An isoleucine flanked by two aspartates sits in a loop of the target, a DUF4262 domain-containing protein from Streptomycetaceae, placing a greasy side chain amid negative charge. The binder facing it is a nanobody, numbered sequentially rather than by an antibody scheme. The structures and the binding effects judged from them are computed, not measured.

Target: MRVRCLQIIHPAADIPVAEFEGIRVGGVYPVLEMVTYDIDCQIRVLGADTPDPGLLWDPADFETVDTWIPPGWTLVIAGGRTRLADARWQRPGFWADYTHGDPQALADYEHVKRELLAATPPTEN

Starting binder, the first incumbent: EVQLQASGGGLVQAGGSLRLSCAASGSVYIGSLAAWYRQSPGKERELVAKSYRGKPSYADSVKGRFTISNDAAKNTVDLQMNSLKPEDTAVYYCNAFVLVPRRGRYYAEYVWGQGTQVTVSS

Folding the sequences together gives this model.
Amino acid sequence: MRVRCLQIIHPAADIPVAEFEGIRVGGVYPVLEMVTYDIDCQIRVLGADTPDPGLLWDPADFETVDTWIPPGWTLVIAGGRTRLADARWQRPGFWADYTHGDPQALADYEHVKRELLAATPPTEN
Amino acid sequence: EVQLQASGGGLVQAGGSLRLSCAASGSVYIGSLAAWYRQSPGKERELVAKSYRGKPSYADSVKGRFTISNDAAKNTVDLQMNSLKPEDTAVYYCNAFVLVPRRGRYYAEYVWGQGTQVTVSS
Repeated sequence: MRVRCLQIIHPAADIPVAEFEGIRVGGVYPVLEMVTYDIDCQIRVLGADTPDPGLLWDPADFETVDTWIPPGWTLVIAGGRTRLADARWQRPGFWADYTHGDPQALADYEHVKRELLAATPPTEN
Repeated sequence: EVQLQASGGGLVQAGGSLRLSCAASGSVYIGSLAAWYRQSPGKERELVAKSYRGKPSYADSVKGRFTISNDAAKNTVDLQMNSLKPEDTAVYYCNAFVLVPRRGRYYAEYVWGQGTQVTVSS
């Protein structure tokens, strides 16, 4: 599943910008996960210049380029959240562990990323 | 590790006002999306107010009486509650996406605050 970025609103300044944290307006990016919360739905995408997927993004700022869902994705409902993502990322606290440099989280991220990129056509940036 | 702190609750007479504040701890930022919820005994938690990119929305029961606002200087999301009624008696919870700056990057987390009790006497 890939999406095109239509706009970027700087999350602290609330103003339009051309790029932020490895995402550019007009760029096409693989979706890494979709998470639904009580008040919103968010996506995580893989940026071109910085492969660190630390941010969540508003799906309303994007449009789909393709609708293919990667094999190995699961849907998990827990803790008032619904997450559609690779099973290796579904454990509670995965992204916090990744952020803190946990060796297992880093390895799982890199493995799933490699599989996703191998199955995804190159992006036009 | 990241927490929101809700404060400003208390006891107030009907017709009175309170201002609730939701603050992020440490060097994190409250992002573009924040909300206040409330829960009365024996009832489900309900959305009271939501702020997204500077655009507020409210539950019908509080429109015209409550105002949600962001204070970037204090790094808070506030709920100004005016013309309070006994029916507004509840535990109030804040909820937001927070931005955690780490190693030159931002990380997003969806975080709940601890509740703050609001009691409106008749």

Q: Binder Y107, in CDR3, hydrogen-bonds to target D52 and rests against G54 and T99. What does Y107→I do to predicted affinity?

A: It lowers it sharply. No reliable pose emerges, which suggests that a branched, nonpolar side chain cannot stand in for this tyrosine.

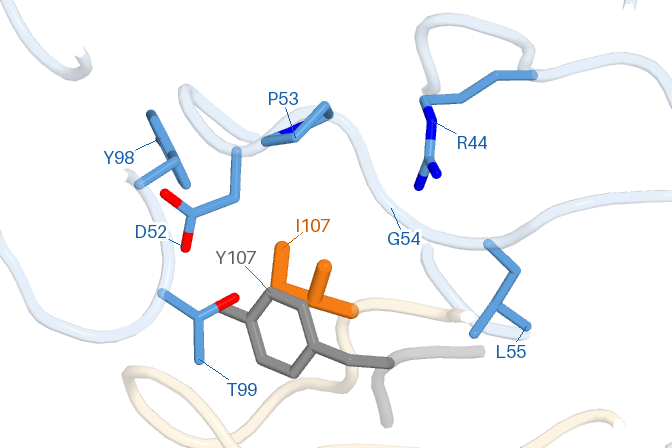
Y107→I near target D52, G54 and T99, with the old side chain gray, the new one orange and target residues blue. Here and below, any dashes link polar atoms that lie close in one sampled model; the text follows the consensus of the predictions, so the two can differ.

Q: Binder R53, in CDR2, touches target I9 and forms a salt bridge with D61. Would R53→H be worth keeping?

A: No, predicted binding declines steeply. The mutant cannot be placed with confidence. Histidine, shorter and mostly neutral, probably cannot sustain the salt bridge.

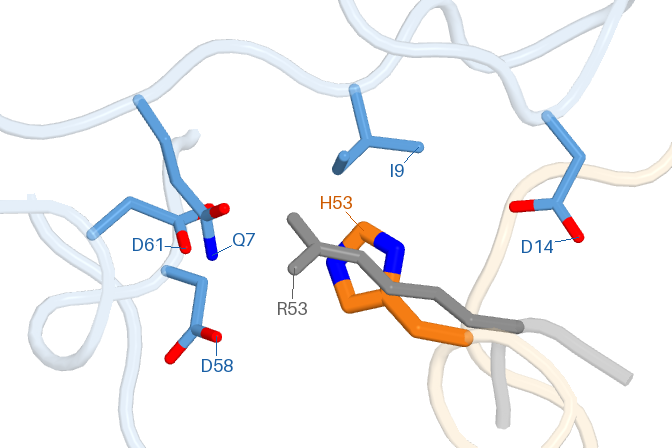
R53→H near target I9, D58 and D61.

Q: Binder A108, in CDR3, touches target L55 and L56 and shares a backbone hydrogen bond with G54. Which way does A108→N move binding?

A: Upward in the prediction, and this mutant becomes the incumbent. Asparagine keeps both leucine contacts and bonds to the L56 backbone instead of G54. That bond may outweigh the losses elsewhere, including the bond from binder Y107 to target D52.

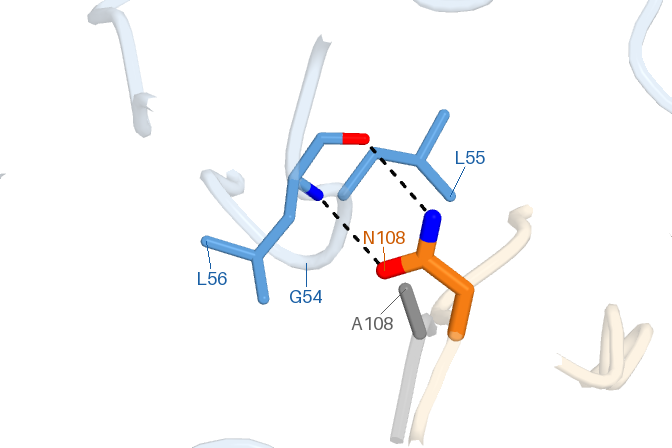
A108→N beside target G54, L55 and L56.

Q: Binder Y106, in CDR3, lies against target F20 and E21, and its backbone bonds to E21. Is Y106→D likely to hurt the interaction?

A: Yes, it is predicted to hurt badly. The pose shifts, F20 contact goes, and the aspartate sits near E21, where like charges probably repel.

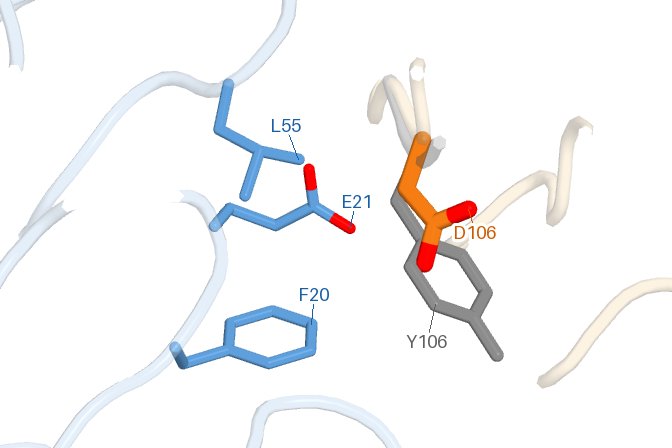
Y106→D beside target F20, E21 and L55.

Q: Binder L33, in CDR1, touches target I39 and D40. Is L33→Q favourable?

A: Yes, it is computed to be favourable, and it joins A108→N in the incumbent. Glutamine keeps only the I39 contact, while binder A35 regains I39, Y52 meets D40 and R103 bonds to the target's T99 backbone. Other contacts lapse, so the cause is uncertain, but an amide may suit this acidic loop better than leucine.

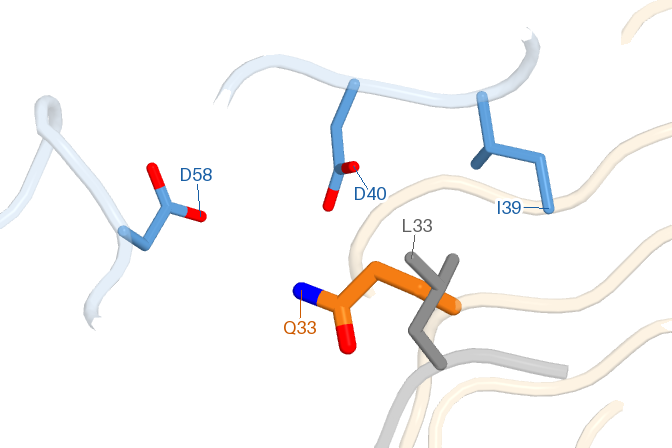
L33→Q near target I39, D40 and D58.

Q: Binder Y29, in CDR1, leans on target A12. What does Y29→F do to predicted affinity?

A: It lowers it greatly. Phenylalanine finds no lasting contact, and the binder's framework Y37 loses a hydrogen bond to target D38. The hydroxyl may help position CDR1, though the local contacts hardly explain so large a drop.

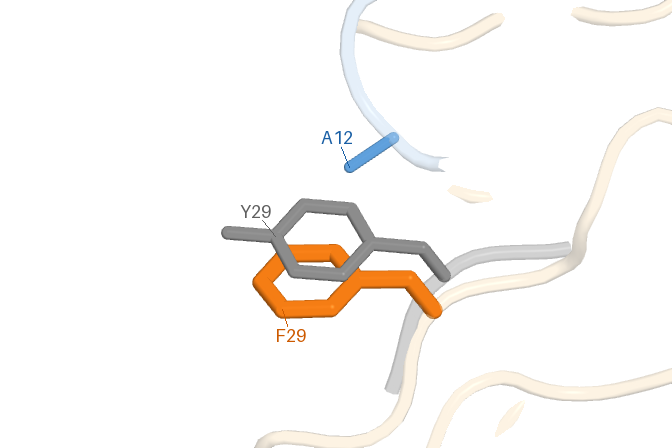
Y29→F beside target A12.

Q: Binder Y106 still covers target F20 and E21. Would Y106→I be worth adopting?

A: No, modelled binding declines. Isoleucine touches E21 but misses F20, suggesting that the longer aromatic side chain is needed to span both.

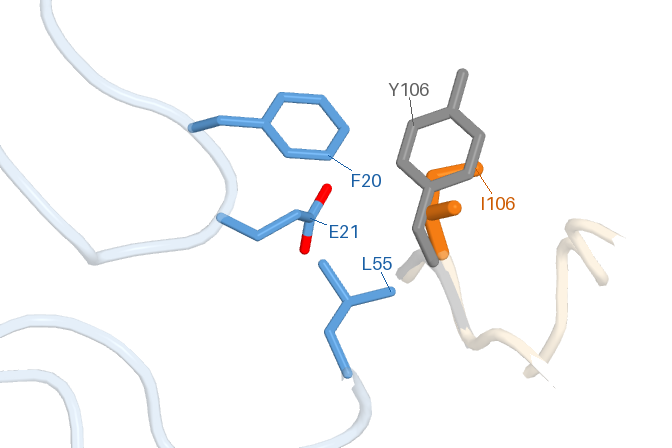
Y106→I near target F20, E21 and L55.

Q: Binder Y107 now rests on target G54 and T99. In which direction does Y107→A take binding?

A: Far downward, by the prediction. Alanine retains G54 but loses T99. A methyl group probably offers nothing to replace the ring and its polar tip.

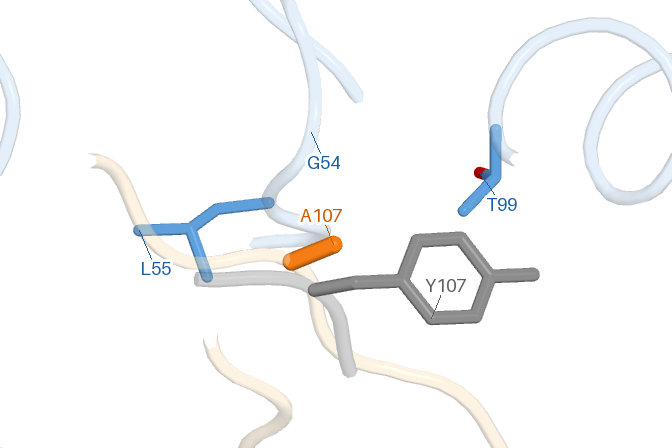
Y107→A near target G54, L55 and T99.

Q: With Q33 now in the binder, is Y106→D likely to hurt, given that the tyrosine contacts target F20 and E21?

A: Yes, the predicted harm is again severe. In a shifted pose, aspartate forms a salt bridge with target R83 and bonds to the G93 backbone, while binder R103 and Y107 lose contacts. The new pairing apparently cannot repay the disruption.

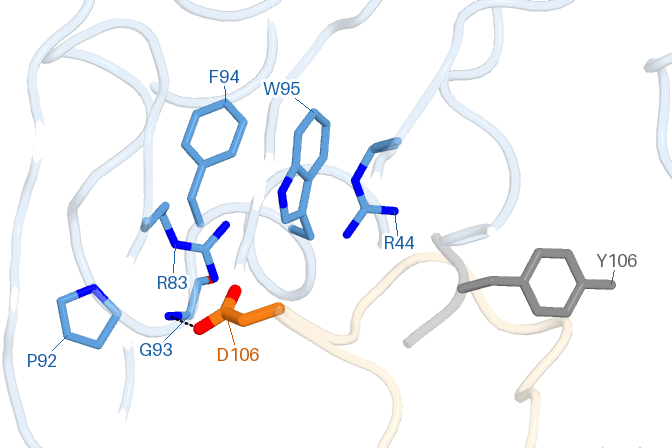
Y106→D near target R83 and G93, with the old binder laid onto the new pose.

Q: Binder Y110, in CDR3, nestles against target Y37, I39 and D40 and hydrogen-bonds to D40. Is Y110→V a favourable change?

A: No, it is computed to be very unfavourable. Valine touches only target Y37, probably because it lacks both the reach and the hydrogen-bond donor to engage the rest.

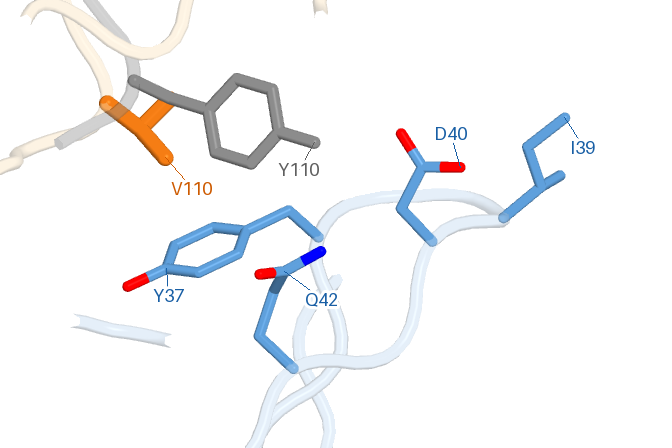
Y110→V beside target Y37, I39, D40 and Q42.

Q: What does Y106→Q, replacing the binder's ring on target F20 and E21, do to predicted affinity?

A: It lowers it. Glutamine touches E21 and L55, and binder R103 loses its bond to target T99. Every replacement tried here gives up F20, pointing to aromatic packing as the missing ingredient.

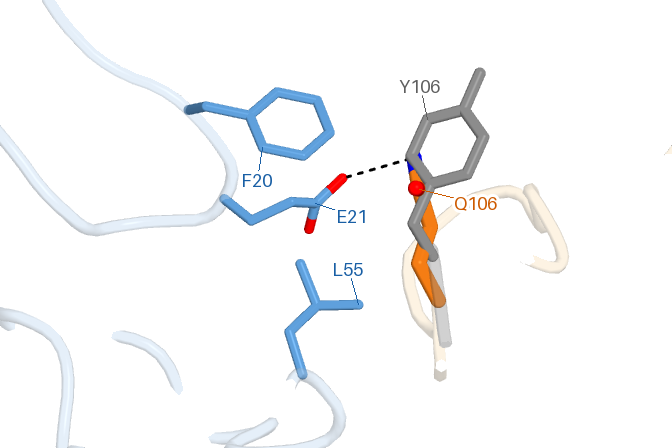
Y106→Q beside target F20, E21 and L55.

Q: Binder A35, in CDR1, touches target I39. Would A35→Q be worth keeping?

A: Not especially; predicted binding barely changes, and alanine stays. Glutamine also touches I39, and gains and losses elsewhere seem to cancel.

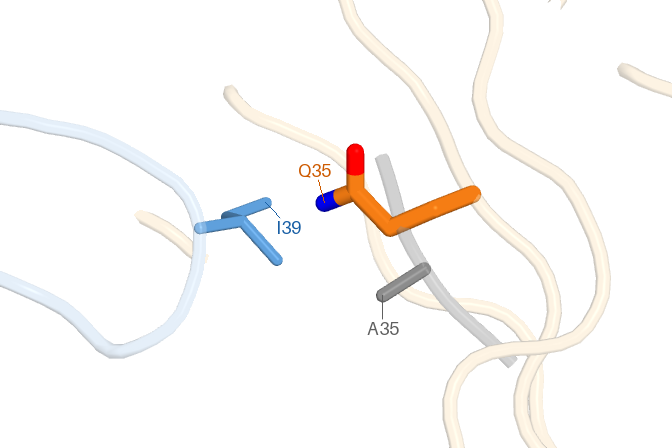
A35→Q beside target I39.

Q: Binder Y110 meets target Y37, I39 and D40, bonding to the last. Which way does Y110→F move binding?

A: Downward in the prediction. The ring still contacts Y37 and D40, but the hydrogen bond and I39 contact vanish. The loss is milder than with valine, suggesting that ring and hydroxyl both contribute.

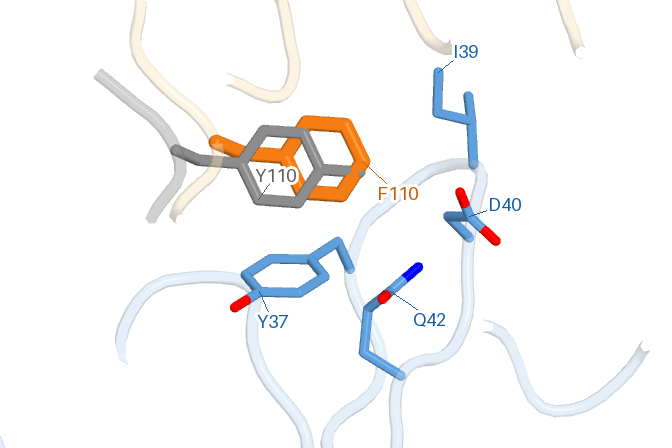
Y110→F near target Y37, I39, D40 and Q42.

Q: Binder N108 sits against target L55 and L56 and bonds to the L56 backbone. Is N108→Y likely to hurt?

A: Yes, it is expected to hurt greatly. No dependable pose remains. Since alanine and asparagine both fit, tyrosine is probably too bulky.

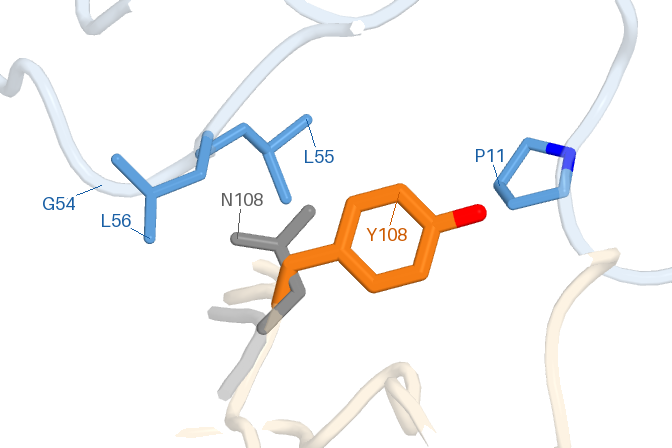
N108→Y near target P11, G54, L55 and L56.

Q: Is Y110→H favourable, given the binder tyrosine's contacts with target Y37 and I39 and its bond to D40?

A: It is neutral in the prediction, so tyrosine stays. Histidine touches Y37 and I39 and preserves the D40 bond, supporting the idea that this position needs a ring bearing a donor.

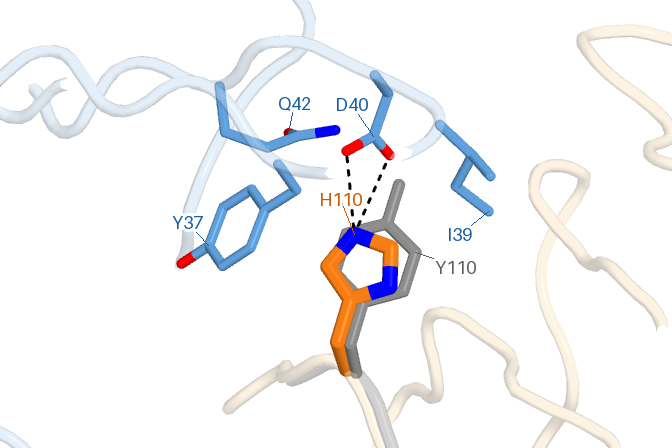
Y110→H beside target Y37, I39, D40 and Q42.

Q: Binder Y107 lies on target G54 and T99. What does Y107→D do to predicted affinity?

A: It raises it, and the change is kept. Aspartate only grazes L55 and T99. Elsewhere, binder Q33 gains a hydrogen bond to target D40 and Y52 reaches I39, while R103 loses its T99 bond. Because isoleucine and alanine both fare badly, a polar group may matter more than bulk here, but aspartate's own contacts do not explain the gain.

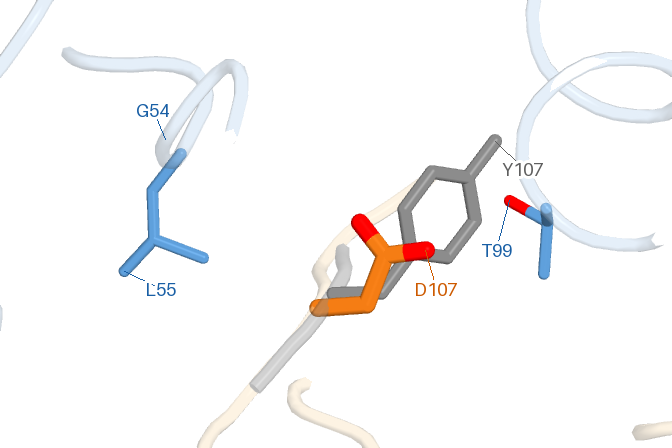
Y107→D near target G54, L55 and T99.

The best design carries L33→Q + Y107→D + A108→N. Its interface is confidently modelled, and it is predicted to bind far better than the start.

Final binder: EVQLQASGGGLVQAGGSLRLSCAASGSVYIGSQAAWYRQSPGKERELVAKSYRGKPSYADSVKGRFTISNDAAKNTVDLQMNSLKPEDTAVYYCNAFVLVPRRGRYDNEYVWGQGTQVTVSS

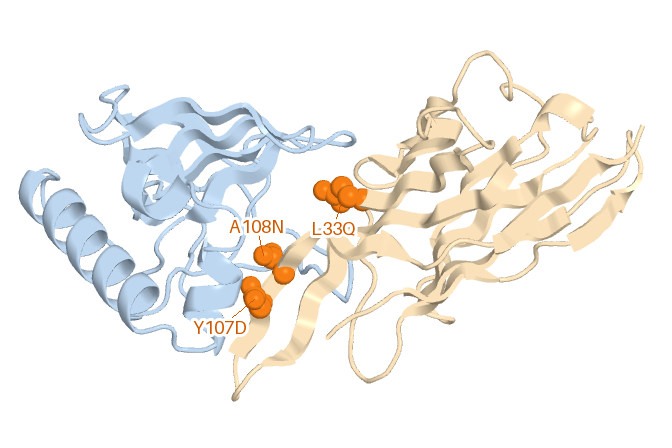
The final complex, with the target pale blue, the binder pale orange and side chains that differ from the start as orange spheres.

The predictions favour a binder that surrounds target I39 while offering hydrogen bonds to the neighbouring aspartates: glutamine at binder position 33, and tyrosine or histidine at 110. They also favour arginine at 53 for target D58 and D61, tyrosine at 106 across target F20 and E21, and tyrosine at 29 near target A12. Binder position 108 does best with a compact amide that reaches the target's L56 backbone, and 107 with aspartate, despite its slight contact.

They disfavour removing the hydroxyl at 29 or the donor at 110, putting histidine at 53, crowding 108 with a large ring, and placing alanine or isoleucine at 107. Every tested replacement of the ring at 106 weakens predicted binding, a negative charge most of all.